The binder, an antibody Fv, covers one face of a helix in an H-NS histone family protein from Acinetobacter baumannii. Acidic side chains alternate with hydrophobic ones along this face, and a distant loop lies at the edge of the site. The binding effects described here come from prediction, and the structures are likewise computed rather than measured.

The target sequence is MSLDAAKEQVQELSINDLLDLQLFIDEVIQVKKDEAINDAIKPLQELADKLHISLDEILGKNKPKRSGGRTPKSELKVTHRSKTNPELVWSGRGNRPKWLRDELEKGANLDDFKV

The starting antibody is VH: QVQLTESGPGLVAPSQSLSITCTVSGFSLTVSLIHWVRQPPGKGLEWLVVIDGPDTPSYNSALKSRLSISKDNSKSQVFLKMNSLQTDDTAMYYCARGYAPAYWGQGTTLTVSS VL: DIELTQSPATLSVTPGDSVSLSCRASQSVGNKLHWYQQKSHESPRLLIKYASTLESGIPSRFSGSGSGTDFTLSINSVETEDFGMYFCQQRNKMPYTFGGGTKLEIK

Computed backbone of the complex, before any changes:
């Protein structure tokens, strides 16, 4: 459907339907933005995986500290801990860390690591 | 007239997968966006995913590796799958139509316990 | 992720009181801030969309204001049916996030 055809059709809508359509359009824009970002990031993530580095390193971010709002270990409330490496912890919130995902894929239960 | 109804397994053992269905009526999935949102007992709401009319999904990045959404427009159904379930996935799971106008289902409870 | 901080955590009032609930975002969300009510054992109900637009069917005693990072839900003359939880949600940037909630309870 062309933009001109869409413009013709929306002029036939009631005021309430136009207001609802405006909100619907905003939601569609968010989905399209997310899709575009994911499409742009995908080849960079594949490169990072091949090189065994993070996406942040590909994007040129310095790494004395992890980005993305991570808190130093001493400041986190730890709810889960690795049995083989006590430095590997998780607060129970957000993405499950790779050490934990790997254990769960091997058949371990999340409760096995609860502190 | 507009209704969304979630259905799911209720109780699931750890490490298994969740599969829940949102059945809708009173509107078309081809021109609507459907969200999944969950709520652990006594806690707040967590947005999981949205799927648009053309079947394009947008996932919460924190859960993206474990989530999959799809739909069948002819059956008026939206399907949510989540892999590698653990006890912290215990929650009420809601499907909701976005704006214009917004509607929520009554939710379906998932308990993950051995 | 955009964090939404709601205050107070609990608000005890007598029916007829007027109240204001606060939601603060960790970064600007423009006007893409929405308010929900959730009564015990019910699903969330949209009250206010885009900071200040009243959803159809919601009583006019509810109103919303603010933009950017600071938002307020106001209830003029609280009624007994208004007690429950109130959540704000931002839809400016994925992942969409909710505040921790404010419990409105009878004094």
């Amino acid at each position: 459907m062309s933009l001109d055809a869409a413009k013709e059709q929306v002029q036939e809508l009631s005021i309430n339907d136009l207001l609802d359509l405006q909100l619907f359009i905003d939601e569609v824009i968010q989905v399209k933005k997310d899709e575009a970002i994911n499409d742009a990031i995908k080849p960079l993530q594949e490169l990072a995986d091949k090189l065994h580095i993070s996406l942040d390193e590909i994007l040129g971010k310095n790494k004395p500290k992890r980005s993305g709002g991570r808190t130093p270990k001493s400041e986190l409330k730890v709810t889960h801990r690795s049995k083989t490496n006590p430095e590997l912890v998780w607060s129970g919130r957000g993405n499950r860390p790779k050490w934990l995902r790997d254990e769960l894929e091997k058949g371990a239960n999340l409760d096995d690591f609860k502190v | 007239q507009v209704q969304l109804t979630e259905s799911g397994p209720g109780l699931v053992a750890p490490s298994q997968s969740l599969s829940i269905t949102c059945t809708v009526s009173g509107f078309s999935l081809t021109v609507s966006l459907i969200h999944w949102v969950r709520q652990p007992p006594g806690k707040g709401l967590e947005w999981l995913v949205v799927i648009d009319g053309p079947d394009t999904p947008s996932y919460n990045s924190a859960l993206k590796s474990r989530l999959s959404i799809s739909k069948d427009n002819s059956k008026s159904q939206v399907f949510l799958k989540m892999n590698s379930l653990q006890t912290d996935d215990t929650a009420m799971y809601y499907c909701a139509r976005g704006y214009a106008p917004a509607y929520w289902g009554q939710g379906t409870t998932l308990t993950v316990s051995s | 992720d955009i964090e939404l901080t709601q205050s107070p955590a609990t608000l005890s009032v007598t029916p007829g009181d007027s109240v204001s609930l606060s939601c603060r975002a960790s970064q600007s969300v423009g006007n893409k801030l929405h308010w929900y009510q959730q009564k015990s054992h019910e699903s969330p109900r949209l009250l206010i969309k885009y900071a200040s637009t009243l959803e159809s069917g919601i009583p006019s005693r509810f109103s919303g204001s603010g933009s950017g990072t600071d938002f307020t839900l106001s209830i003029n003359s609280v009624e007994t049916e208004d007690f429950g939880m109130y959540f704000c949600q931002q839809r400016n940037k994925m992942p969409y996030t909710f505040g921790g909630g404010t419990k409105l309870e009878i004094k």

Numbering runs sequentially along each chain, without antibody-specific conventions. In the starting model, target E27 is surrounded by light-chain R91 and heavy-chain L33, H35 and Y99. Target D20, L23 and F24 lie toward one end of the site, and target V31 and D34 toward the other. Each variant is made from the best design so far, the incumbent, and compared with it.

Given light-chain R91Q, the variant is expected to fall short of the incumbent in binding the target. The arginine, in CDR-L3, forms a salt bridge with target E27. Glutamine can donate hydrogen bonds but has no charge, which may account for the loss, although the variant cannot be placed reliably on the target.

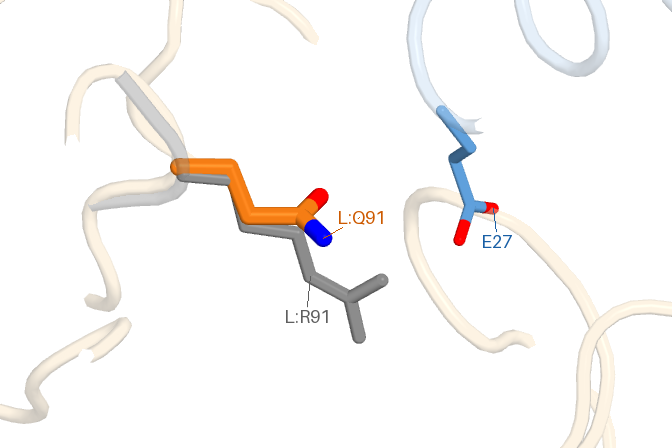
Light-chain R91Q is laid onto the earlier design's pose near target E27, with the old side chain gray, the new one orange and target residues blue. Throughout, dashed lines are the polar contacts of just the one model drawn; the description keeps to bonds found in a majority of the models.

Variant heavy-chain D52Y behaves as a compromised binder in the prediction. The short CDR-H2 aspartate rests against target V31. An aromatic ring might seem a better partner for valine, but no dependable pose emerges, and the tyrosine may simply need too much room.

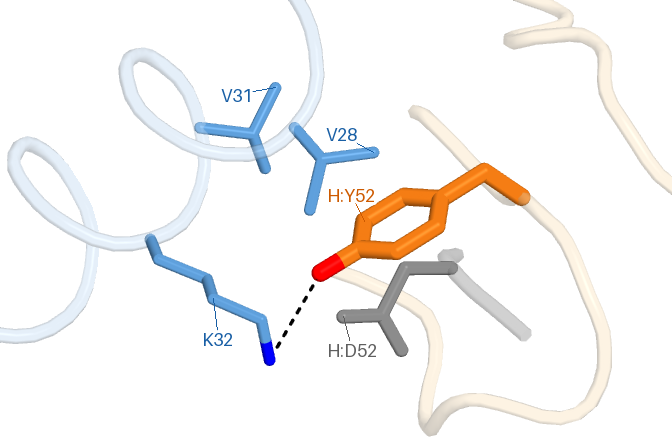
Heavy-chain D52Y is shown with target V28, V31 and K32.

Of the incumbent and the heavy-chain V31D variant, neither is predicted to be the better binder. Valine and aspartate alike only graze target F24 from CDR-H1, so this position is probably too peripheral for its chemistry to matter much.

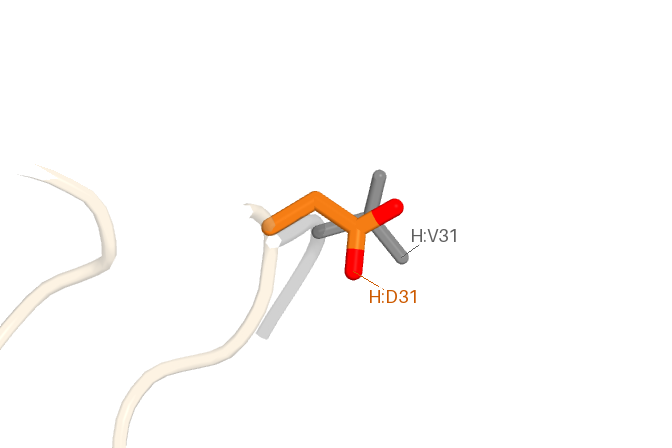
Heavy-chain V31D is shown with no target residue close enough to draw.

Heavy-chain V50I appears, in the model, to impair binding severely. The CDR-H2 valine just reaches target V31, and the isoleucine variant has no trustworthy pose. So faint a contact does not explain so large a loss, though one extra carbon could disturb tight packing within the antibody.

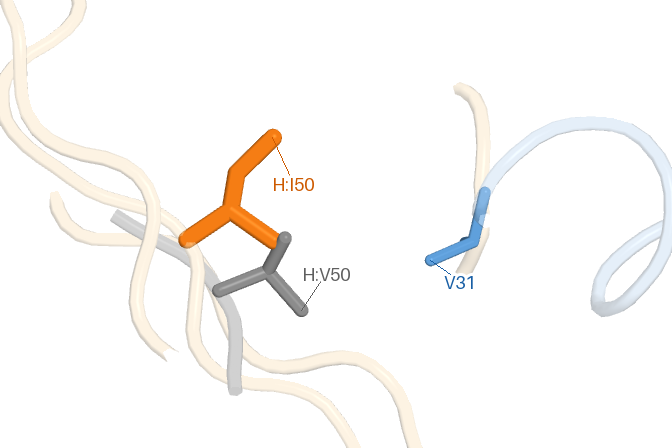
Heavy-chain V50I is shown with target V31.

At first reading, the prediction for heavy-chain Y99G is that it helps binding. The CDR-H3 tyrosine packs against target L23 and E27, and its backbone hydrogen-bonds to the latter. Glycine gives up the packing but keeps the bond. Light-chain Y50 gains packing and a hydrogen bond at target Q22, while light-chain K49 leaves target L23 and light-chain E55 comes near the like-charged target D20. Removing the ring plausibly lets the helix settle into a better overall fit. This variant becomes the incumbent.

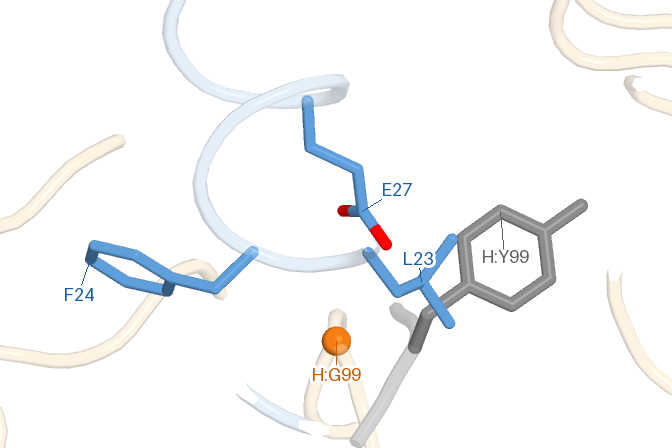
Heavy-chain Y99G is shown with target L23, F24 and E27.

Given light-chain R91Q on this new background, the variant is expected to fall far short of the incumbent. The salt-bridge partner of target E27 is again removed, and again the pose is uncertain. The altered CDR-H3 evidently does not relieve the need for arginine.

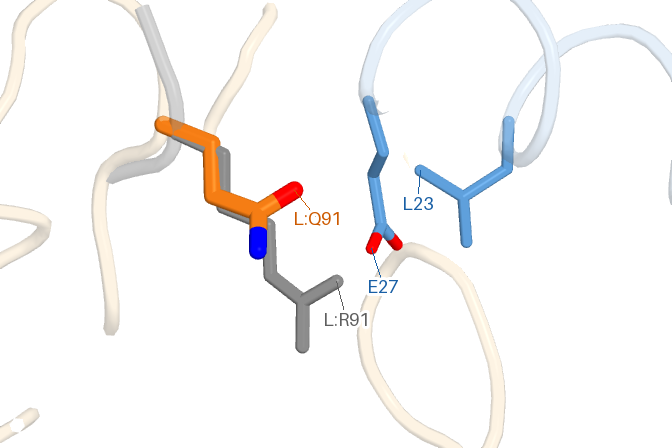
Light-chain R91Q is laid onto the earlier design's pose beside target L23 and E27.

Variant heavy-chain G99F behaves as a badly compromised binder in the calculation. Glycine holds target E27 through its backbone, whereas phenylalanine yields no convincing placement. Both aromatic residues tried here fare worse than glycine, which suggests crowding, though the contacts do not say why only tyrosine supports a pose.

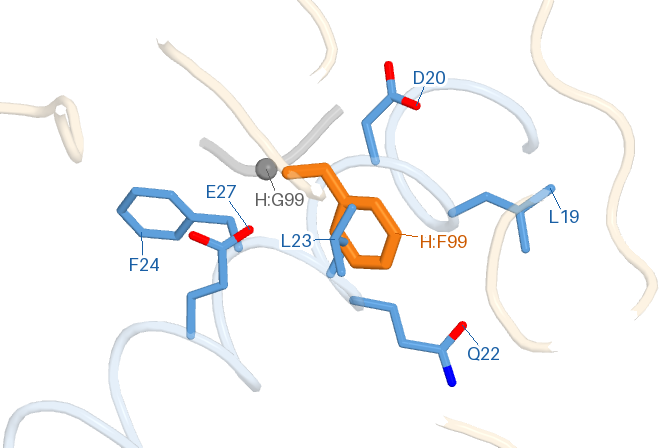
Heavy-chain G99F is laid onto the earlier design's pose among target L19, D20, Q22, L23, F24 and E27.

Between the incumbent and the heavy-chain H35Y variant, the better predicted binder is the incumbent, by a wide margin. The CDR-H1 histidine hydrogen-bonds to target E27. Tyrosine is also a donor, but its longer reach probably cannot reproduce that geometry, and the variant has no reliable pose.

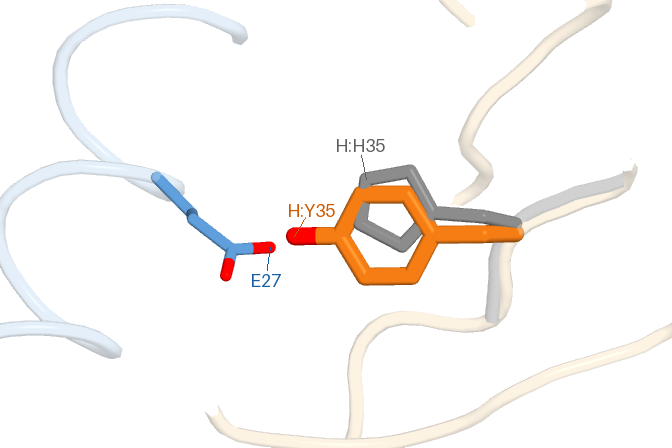
Heavy-chain H35Y is laid onto the earlier design's pose near target E27.

Light-chain R91N appears to impair computed binding. Asparagine loses the salt bridge to target E27 and only brushes target Q30. Heavy-chain H35 also loses its bond to target E27, while heavy-chain A100 and light-chain K49 lose their packing and salt bridge, respectively, at target D20. Since neither neutral amide substitutes for arginine, its charge and length likely help hold the wider interface in register.

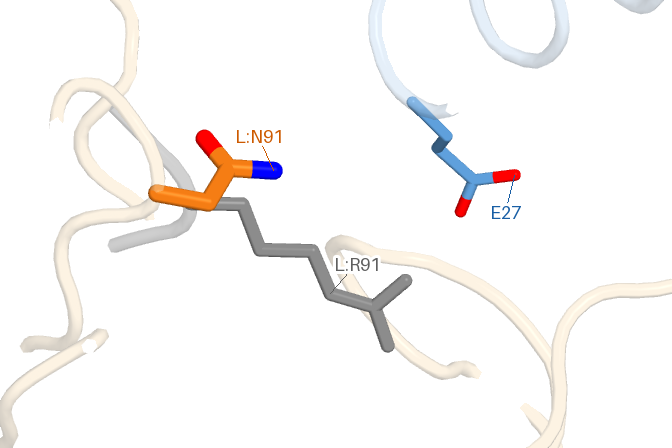
Light-chain R91N is shown with target E27.

On a quick look, heavy-chain P101G seems to help predicted binding. The CDR-H3 proline hardly meets target D20, glycine makes no consistent contact, and heavy-chain A100 stops packing on that aspartate. The contacts do not explain the gain, though release from proline's ring may let the loop relax. The mutation joins heavy-chain Y99G in the incumbent.

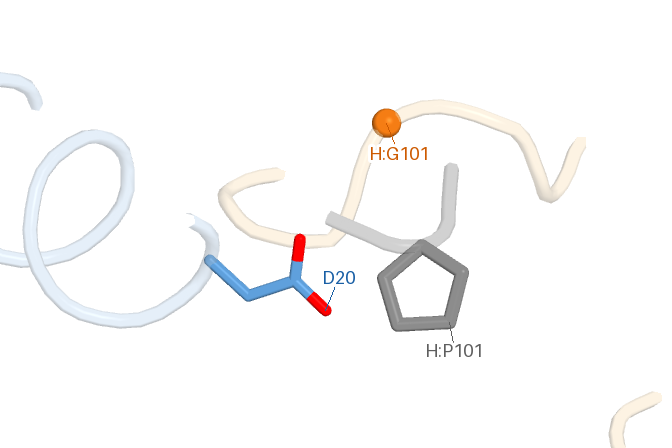
Heavy-chain P101G is shown with target D20.

Given heavy-chain P57T, the variant is expected to bind less well than the incumbent. Either residue only skims target D34, but heavy-chain D52 loses its packing on target V31, and heavy-chain K64 loses a hydrogen bond to target N38. Here proline's rigidity may be useful, shaping CDR-H2 for its neighbors.

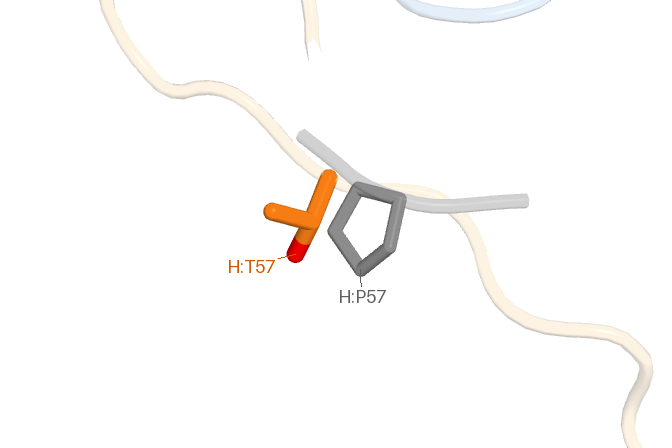
Heavy-chain P57T is shown with no target residue near enough to draw.

Variant light-chain S56G behaves as a binder equivalent to the incumbent in the model. The CDR-L2 serine makes a glancing contact with target N16, and glycine makes no lasting one. Little seems to depend on this edge, and serine stays.

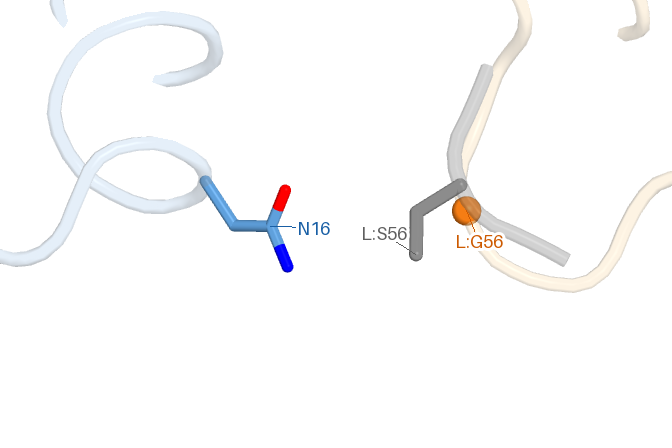
Light-chain S56G is shown with target N16.

Of the incumbent and the light-chain Y96F variant, neither emerges as the better predicted binder. Both CDR-L3 rings pack against target Q30, so the hydroxyl seems dispensable. The incumbent keeps tyrosine.

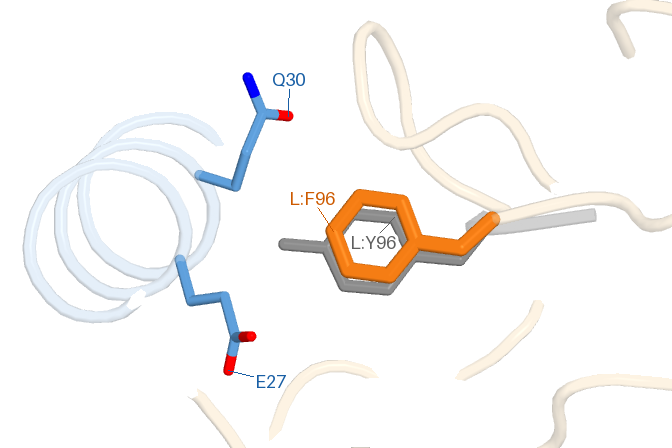
Light-chain Y96F is shown with target E27 and Q30.

Light-chain K49F appears to have almost no effect on modelled binding. This framework position trades a salt bridge with target D20 for packing on target L19 and L23. Heavy-chain A100 gains packing and a backbone hydrogen bond at target D20, and light-chain E55 no longer sits near that like charge. The gains presumably just offset the lost ion pair, and lysine is retained.

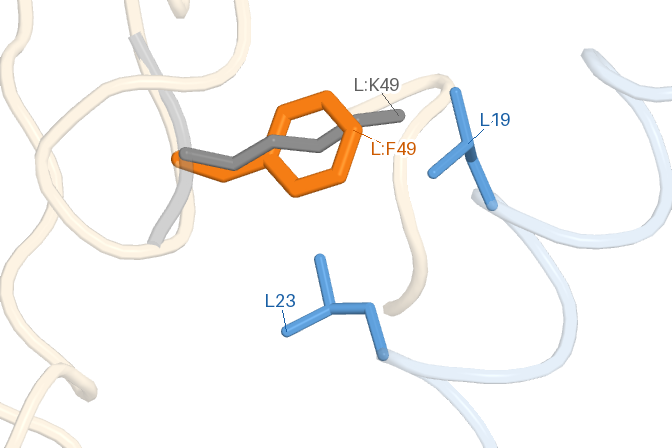
Light-chain K49F is shown with target L19 and L23, the old binder laid onto the new pose.

A first look at heavy-chain A100G suggests that it helps binding in the prediction. Alanine only grazes target D20, whereas glycine forms a backbone-to-backbone hydrogen bond with it. Light-chain K49 gains packing on target L19, although heavy-chain K64 loses its bond to target N38. Without the methyl group, CDR-H3 can probably approach the helix more closely. The mutation is carried forward.

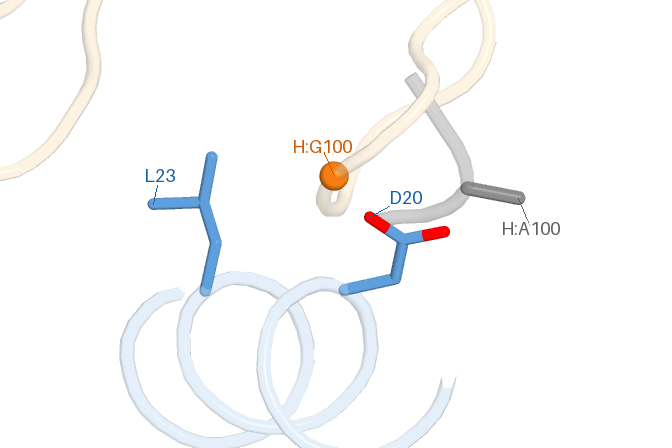
Heavy-chain A100G is shown with target D20 and L23.

The best design overall carries heavy-chain Y99G/A100G/P101G and is predicted to bind far better than the starting antibody, with moderate confidence in the modelled interface.

Its sequence is VH: QVQLTESGPGLVAPSQSLSITCTVSGFSLTVSLIHWVRQPPGKGLEWLVVIDGPDTPSYNSALKSRLSISKDNSKSQVFLKMNSLQTDDTAMYYCARGGGGAYWGQGTTLTVSS VL: DIELTQSPATLSVTPGDSVSLSCRASQSVGNKLHWYQQKSHESPRLLIKYASTLESGIPSRFSGSGSGTDFTLSINSVETEDFGMYFCQQRNKMPYTFGGGTKLEIK

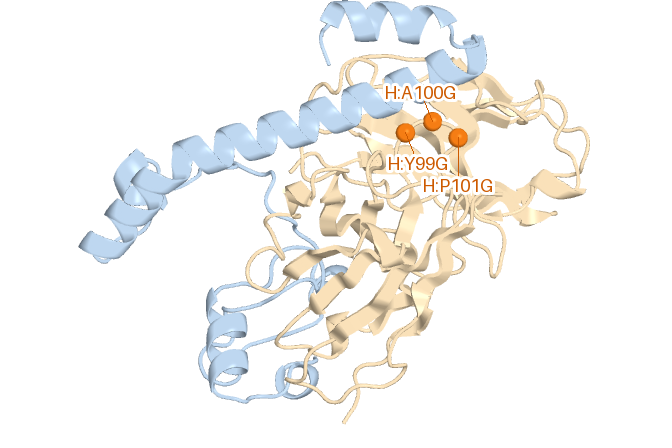
The whole final complex is shown with the target pale blue, the binder pale orange and the side chains that differ from the start as orange spheres.

The predictions favor a binder that meets this helix's acidic groups with well-placed donors and little bulk. Target E27 is the center, calling for arginine at light-chain 91, histidine at heavy-chain 35 and the backbone of heavy-chain 99. Glycines at heavy-chain 99 to 101 suit the surface best among the residues tried, with the latter two hydrogen-bonding to target D20 in the final model. Light-chain 49 accepts either lysine or phenylalanine, and light-chain 96 either tyrosine or phenylalanine. Light-chain Y50 against target Q22, L23 and D26, light-chain M94 against target Q30, V31 and D34, and heavy-chain L33 against target F24 add packing, though none is tested by mutation.

The models disfavor neutral amides at light-chain 91, aromatic rings at heavy-chain 35, 52 and 99, even slight enlargement of heavy-chain V50, and threonine in place of heavy-chain P57. The changes tried at peripheral heavy-chain 31 and light-chain 56 offer no predicted advantage.